Swaps in a minibinder against biotin carboxyl carrier protein

Target, the biotin carboxyl carrier protein of a bacterial acetyl-CoA carboxylase: MRTSKIRALIRLVEDSGIEELEVTSWGRKVSIRKKAAGSNNNGHNPQVASKMPDKSIETAVIVSSSTPVGQSPEQPAAAPPVNKPAPRKENLQEIKSPMVGTFYRAPAPDARPFVEVGEKVSRGQVVCIIEAMKLMNEIESEFDGRVAEILVQNAQPVQFGQPLILIEPL

Starting binder, 68 residues: GSEYYRRFYRAMRRALRVFRRVARILIGERELRYYRIMMYAYEEDGRFVFEFRLRSKHSYYTIRLRPQ

Structure prediction before any mutation:
Amino acid sequence: MRTSKIRALIRLVEDSGIEELEVTSWGRKVSIRKKAAGSNNNGHNPQVASKMPDKSIETAVIVSSSTPVGQSPEQPAAAPPVNKPAPRKENLQEIKSPMVGTFYRAPAPDARPFVEVGEKVSRGQVVCIIEAMKLMNEIESEFDGRVAEILVQNAQPVQFGQPLILIEPL
Amino acid sequence: GSEYYRRFYRAMRRALRVFRRVARILIGERELRYYRIMMYAYEEDGRFVFEFRLRSKHSYYTIRLRPQ
Repeated sequence: MRTSKIRALIRLVEDSGIEELEVTSWGRKVSIRKKAAGSNNNGHNPQVASKMPDKSIETAVIVSSSTPVGQSPEQPAAAPPVNKPAPRKENLQEIKSPMVGTFYRAPAPDARPFVEVGEKVSRGQVVCIIEAMKLMNEIESEFDGRVAEILVQNAQPVQFGQPLILIEPL
Repeated sequence: GSEYYRRFYRAMRRALRVFRRVARILIGERELRYYRIMMYAYEEDGRFVFEFRLRSKHSYYTIRLRPQ
């Protein structure tokens, strides 16, 4: 990785509210750690976090030669064939993720989940959120039915086209 | 429950903002559109950790963030 990029990453860590950044590519790793005031690092103290927060900021960078930025696929839309669209046995219908992101069952941290297993849902009813890059996308059921299964745990990553929820037709 | 989700959402939003800046530095905003991005979240020592795996046709990155 070029020195200018490493410098930019160090500045980013210093200017943001993150404690640690680690980047791995092609078997090379850059690790940048920042000790926050009043916080202990977890790397060397195996017991309990110490109450001695008087250390200065320490930045550690381990760098190997980096590979240039690789080529990427074009569209985030029409994804490769990551799943079969066919219904499952028992004629279950799949609600699939329209994008790469993080699955959430509720609209906010202290809200009830949109749906639970066994709950009746109507076409157009919001059943989950997929959050990606700063967008919270409400996912609506494409079917009338009953939630047979929720295939993804809250706060877990999902891929484009990944089945999220199984709906049993009424 | 709700306190946990509130802490999680706060940490996640911070991680995503930082992740975008890191990805811009490493890859560039235009090229980033062509990466498949997966995010994994877990706890270490009572803190949330967010791991992003970025894959394109020829490149693979893992970016791991620990928000304060």

The starting site lies near the target's N-terminus. The binder's first helix rests on target Leu9, Leu12, Ile18 and Leu21, while its third strand pairs with the target strand running through Glu19, Glu20, Glu22 and Thr24. All structures here are predicted, and every binding outcome is computed from them rather than measured.

The first candidate combines R13M and L65S. Binder Arg13, in the first helix, has no steady contact, while Leu65, in the third strand, packs against target Leu21. The predicted interaction loses strength against the starting design. No reliable pose emerges. Serine may leave a polar gap beside Leu21, though the two swaps cannot be separated. The start remains the working design.

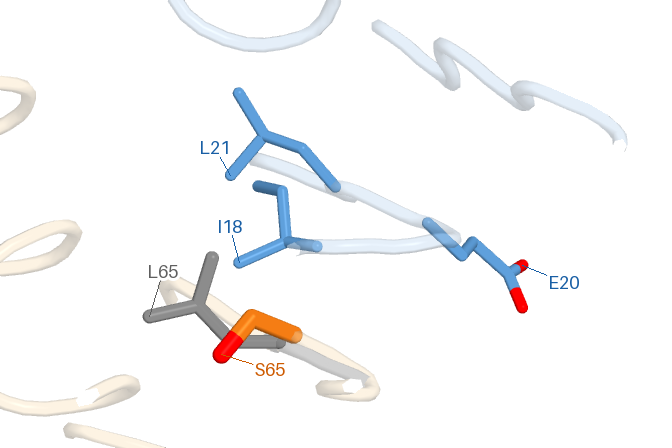
L65S laid onto the earlier pose near target Ile18, Glu20 and Leu21, with the old side chain gray, the new one orange and target residues blue. These views use one predicted model apiece and draw its polar contacts as dashes; some don't hold up in repeat predictions, and the text doesn't count them.

Next come S59G, at a loop serine that grazes target Trp26, and T62I, at a third-strand threonine whose backbone pairs with target Thr24. The binder is expected to grip about as tightly as the working design. The pose shifts, but both contacts survive, probably because one is marginal and the other needs only the main chain. Neither swap is kept.

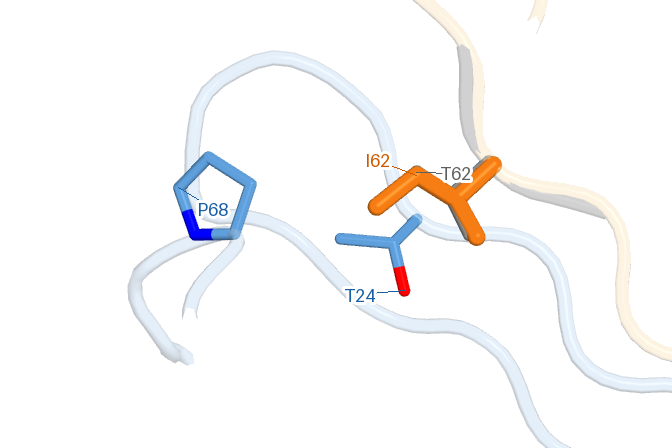
T62I in the new pose, with target Thr24 and Pro68.

L16Y changes a first-helix leucine with no steady contact, and its companion Y61W changes a third-strand tyrosine resting on target Ser25. Predicted binding strengthens. Trp61 now reaches target Val23 as well, and Tyr16 meets target Phe160. In the shifted pose, binder Phe8 and Met39 also settle on target Met99. The larger aromatics plausibly bury more surface and help engage a second patch, in the target's C-terminal region. Both swaps carry forward, with the credit shared.

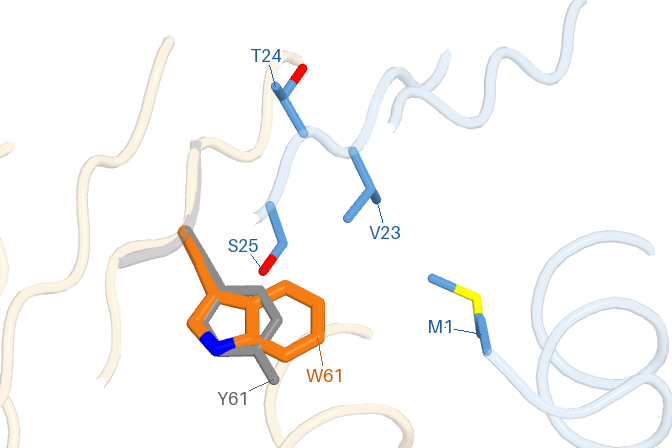
Y61W in the new pose, with target Met1, Val23, Thr24 and Ser25.

The next candidate carries Y5H, M12Q and F48W. In the first helix, Tyr5 lies against target Asn137 and Glu138, hydrogen bonding to the latter's backbone, and Met12 touches target Pro98 and Phe160. Phe48, in the second strand, has no steady partner. The modelled interaction gains strength over the working design. The pose moves again: His5 meets target Gln159, Trp48 brushes Phe160, and Gln12 packs on target Val100 and hydrogen bonds to its backbone. Binder Phe8 adds Val100 and Phe160, and Tyr9 adds Val100. Glutamine's amide offers a bond that methionine cannot, which may anchor the helix, but this candidate isolates no swap. All three are kept.

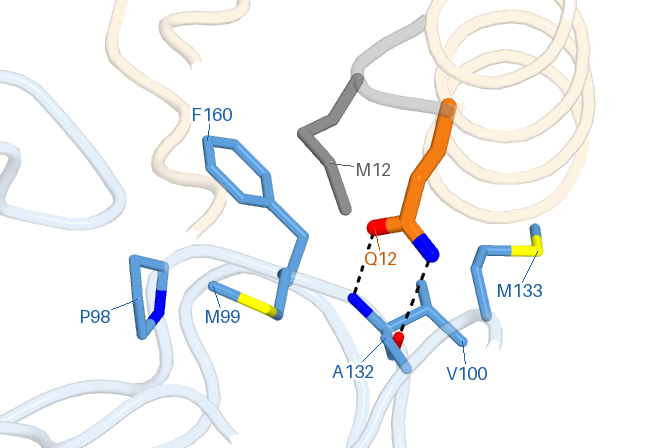
M12Q with target Pro98, Met99, Val100 and Phe160.

I37L, A41M and R66A follow. In the first strand, Ile37 touches target Leu135, and Ala41 touches Phe160 and shares a backbone hydrogen bond with target Pro98. Third-strand Arg66 pairs with the backbone of target Glu19 and Glu20 and forms a salt bridge to Glu20. The binder is predicted to grip far more loosely. In the altered pose, Leu37 only skims target Asn137, Met41 keeps Phe160 but loses the Pro98 bond, and binder Gln12 stops packing on Val100. Ala66 retains the strand pairing, while binder Arg47 picks up the Glu20 bridge. Damage at both patches probably adds up, and the set is dropped.

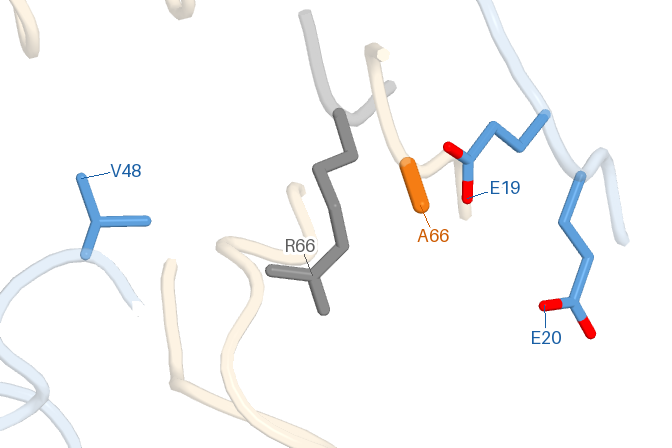
R66A with target Glu19, Glu20 and Val48.

R47K alters the second-strand arginine that forms a salt bridge with target Glu19. Predicted contact persists at the same strength. Lysine makes the same bridge, and binder Tyr40 touches target Pro98. Either positive side chain seems to serve, and Arg47 stays.

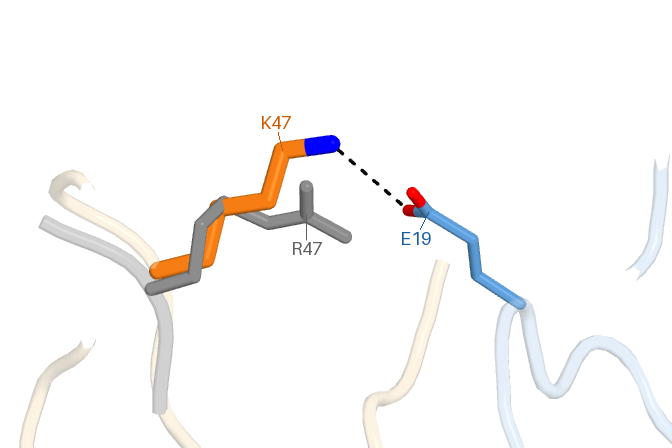
R47K with target Glu19.

F8R replaces the helix phenylalanine lying on target Met99, Val100 and Phe160, and D45E changes a loop aspartate without a steady contact. The computed interaction loses strength against the working design. Neither new residue finds a lasting partner, the pose shifts, and binder His5, Tyr9 and Gln12 each lose a contact. A charged side chain on this nonpolar patch is the likelier cause, although it is not tested alone. Both swaps are discarded.

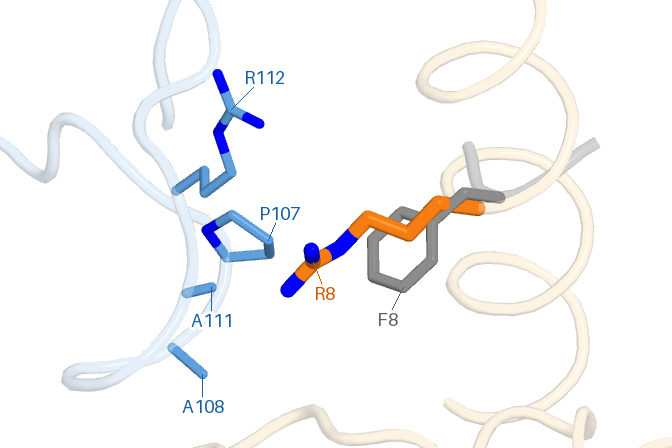
F8R in the new pose, with target Pro107, Ala108, Ala111 and Arg112.

R64K changes a third-strand arginine that engages target Glu22 through backbone pairing, packing and a salt bridge. The expected grip is about as tight as before. Lysine reproduces these interactions, presumably because it too is long and positive. The working design keeps Arg64.

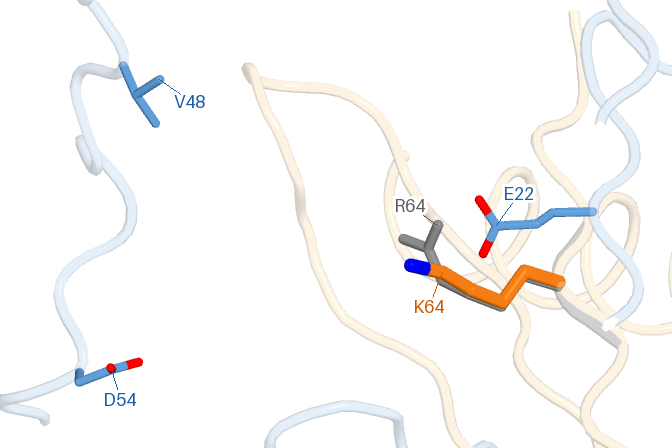
R64K with target Glu22, Val48 and Asp54.

Y42R acts on a first-strand tyrosine with no steady contact. Modelled binding holds level. Arg42 just brushes target Phe160, and binder Tyr40 touches Pro98. The position appears too peripheral to matter much, and the swap is left out.

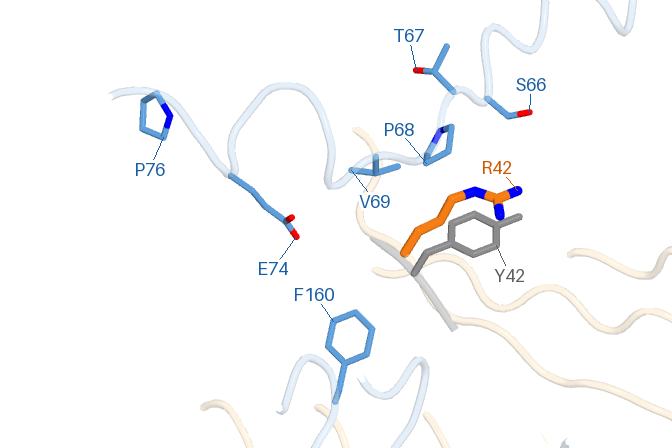
Y42R with target Thr67, Pro68, Glu74 and Phe160.

Q12M is now paired with R64K. Binder Gln12 packs on and hydrogen bonds to target Val100, and Arg64 bridges to Glu22. The predicted interaction loses strength. Lys64 keeps its contacts and binder Leu65 gains target Ile18, but Met12 returns to Pro98 and Phe160. As the pose shifts, binder His5 leaves Gln159 and Phe8 leaves Val100 and Phe160. Since R64K alone is neutral, the loss points to position 12, where glutamine's hydrogen bond probably holds the helix in register. The pair is dropped.

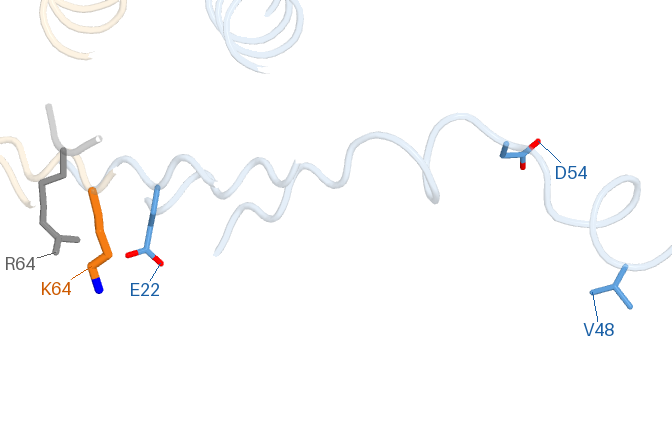
R64K with target Glu22, Val48 and Asp54.

Another candidate joins L26F to R64K. Leu26, late in the first helix, touches target Met1 and Val23 and makes a backbone hydrogen bond to target Lys5, while Arg64 again faces Glu22. The binder is expected to grip more loosely than the working design. Lys64 behaves as before. Phe26 keeps Val23 and reaches target Leu9, but gives up Met1 and Lys5, and new packing by binder Val18 and Leu65 does not compensate. The rigid ring likely fits this corner less well than leucine. Neither swap is kept.

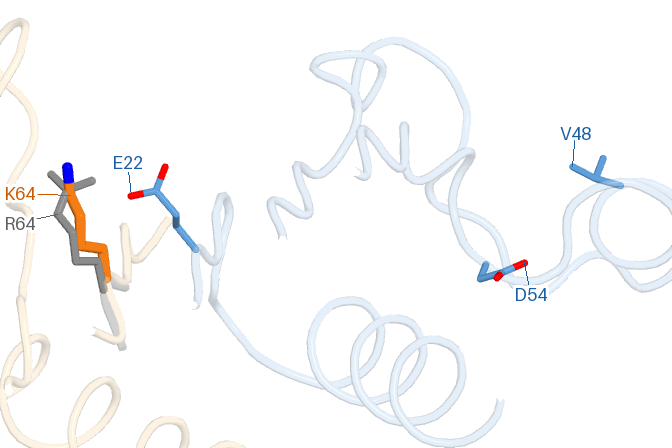
R64K, in the candidate with L26F, beside target Glu22, Val48 and Asp54.

A41L, alone, enlarges the first-strand alanine that touches target Phe160 and bonds to the backbone of Pro98. Predicted binding weakens. The pose shifts and Leu41 lands on target Met133 and Leu135, while binder His5 loses Gln159 and Phe8 loses Val100 and Phe160. Leucine, like methionine earlier, forfeits the Pro98 bond, suggesting that only a small side chain lets the backbones approach. Ala41 stays.

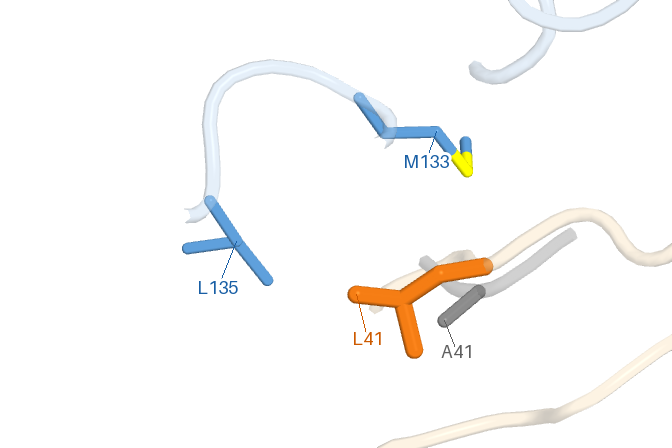
A41L in the new pose, with target Met133 and Leu135.

Y9A trims a first-helix tyrosine that packs against target Val100. The modelled interaction gains strength over the working design. Ala9 has no steady contact, and binder Tyr40 now rests on target Pro98. That Tyr40 contact also appears in neutral candidates, so the contacts do not explain the gain; relief of crowding is one possibility. Y9A carries forward.

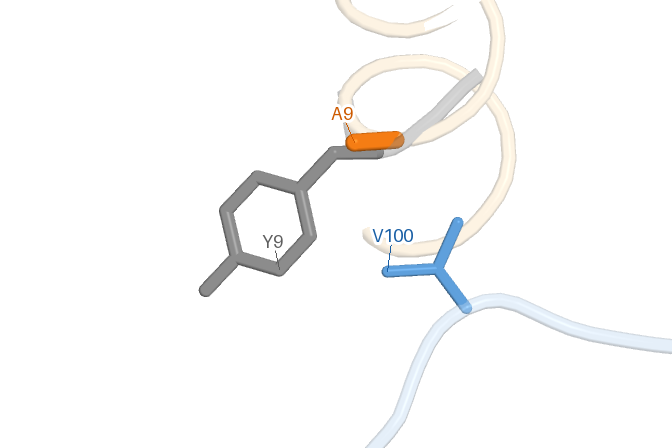
Y9A with target Val100.

R13P, V22D and I63P arrive together. In the first helix, Arg13 by now touches target Met133, and Val22 sits among target Leu9, Leu12 and Leu21. Third-strand Ile63 lies on target Val23. The predicted grip is far looser. The complex has no dependable pose. Proline removes a backbone hydrogen bond donor and can disrupt a helix or strand, and aspartate would bury a charge among leucines. Any of these could be responsible, and all are dropped.

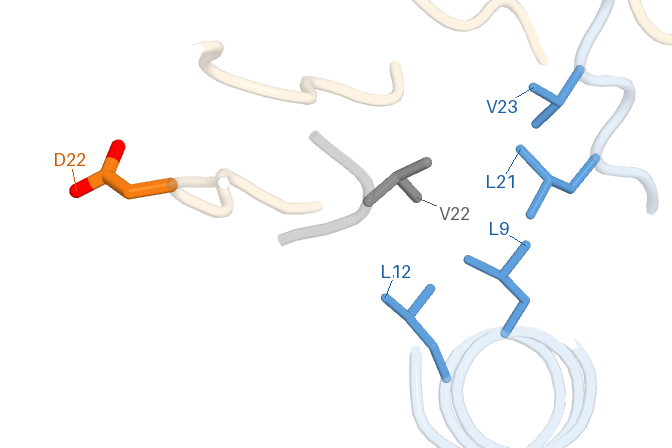
V22D laid onto the earlier pose, with target Leu9, Leu12, Leu21 and Val23.

Y42R returns on the updated working design, where Tyr42 grazes target Phe160. Computed binding is essentially unchanged. Arginine makes the same glancing contact, and binder Leu26 adds target Leu9. The position again looks tolerant, and the swap is not kept.

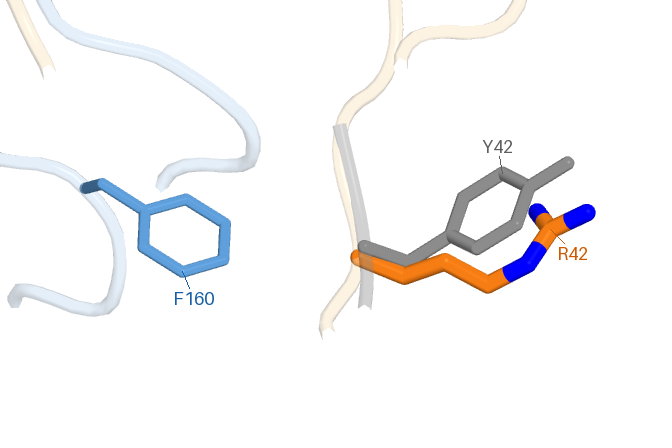
Y42R with target Phe160.

The following candidate combines H5N with Y42R. Binder His5 packs on and hydrogen bonds to target Gln159, and Tyr42 skims Phe160. The predicted interaction gains strength. Asn5 keeps the packing without the hydrogen bond, Arg42 remains marginal, and binder Arg14 packs on target Gly17. Because Y42R alone is neutral, H5N is the likely source, though the contacts give no clear reason. Both enter the working design.

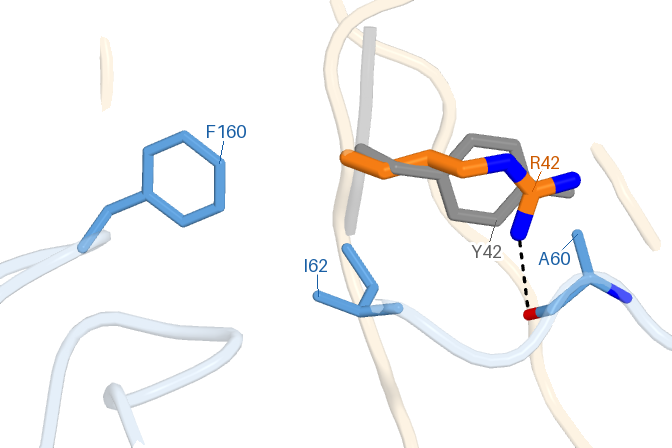
Y42R with target Ala60, Ile62 and Phe160.

A15M lengthens a first-helix alanine that has no steady contact. The binder is expected to grip more tightly than the working design. Met15 reaches target Ile18, while binder Arg14 stops packing on Gly17. The flexible, nonpolar chain probably fills space that alanine leaves open beside the isoleucine. The swap is kept.

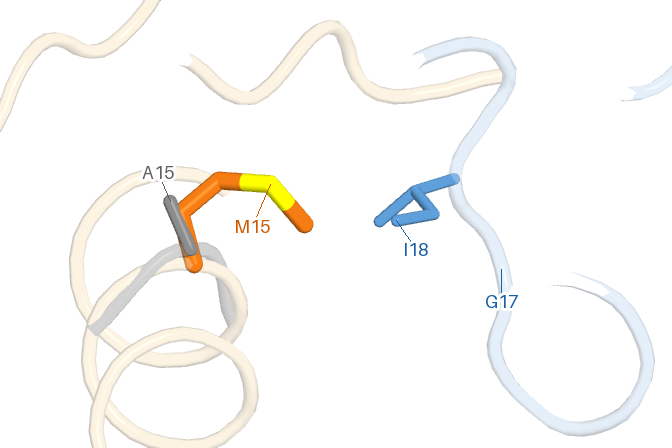
A15M with target Gly17 and Ile18.

N5Y, E31R and R42Y come next. Binder Asn5 touches target Gln159, Glu31 in the second helix has no steady partner, and Arg42 brushes Phe160. Predicted binding weakens sharply. The swapped positions keep much the same contacts, but binder Tyr40 loses its hydrogen bond to the backbone of target Glu138, and Ile63 leaves target Val23. A bulky ring at position 5 may disturb the fit, which would agree with the earlier swaps there, but a role for E31R cannot be excluded. The set is dropped.

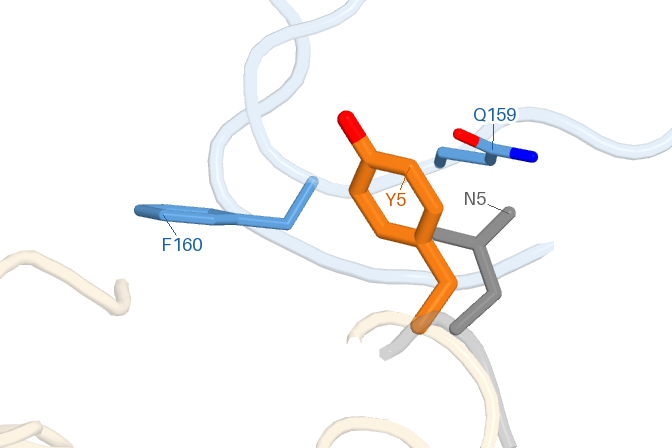
N5Y with target Gln159 and Phe160.

The best design overall is the one completed by A15M, and it is predicted to bind far better than the start, with a confidently modelled interface. It carries Y5N, Y9A, M12Q, A15M, L16Y, Y42R, F48W and Y61W.

Final binder: GSEYNRRFARAQRRMYRVFRRVARILIGERELRYYRIMMYAREEDGRWVFEFRLRSKHSYWTIRLRPQ

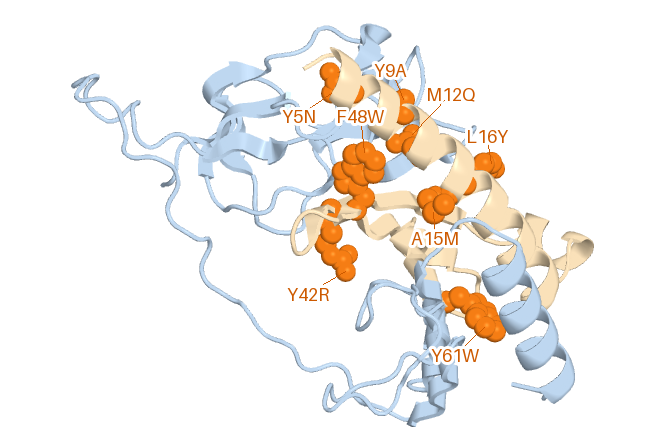
The whole final complex, with the target pale blue, the binder pale orange and side chains that differ from the start as orange spheres.

The predictions favor a binder that spans two patches of this target. At the N-terminal patch, they favor nonpolar side chains at binder Met15, Val18, Val22, Ile25, Leu26, Trp61, Ile63 and Leu65, covering target Leu9, Leu12, Ile18, Leu21 and Val23. An unbroken third strand pairs with the target backbone, and positive residues at binder positions 47, 64 and 66 meet target Glu19, Glu22 and Glu20. Lysine serves as well as arginine at 47 and 64.

At the C-terminal patch, they favor binder Phe8 against target Met99, Val100 and Phe160, and Gln12 bonded to the Val100 backbone. Binder Tyr16 ends up on target Met133 and Leu135. Small residues suit binder positions 9 and 41, and a compact polar one appears to suit position 5, while position 42 takes tyrosine or arginine.

The predictions disfavor bulk at binder position 41, phenylalanine at 26 and methionine at 12. On evidence from combined swaps only, they also argue against charge at 8 or 22, serine at 65, and proline within the contacting helix or strand.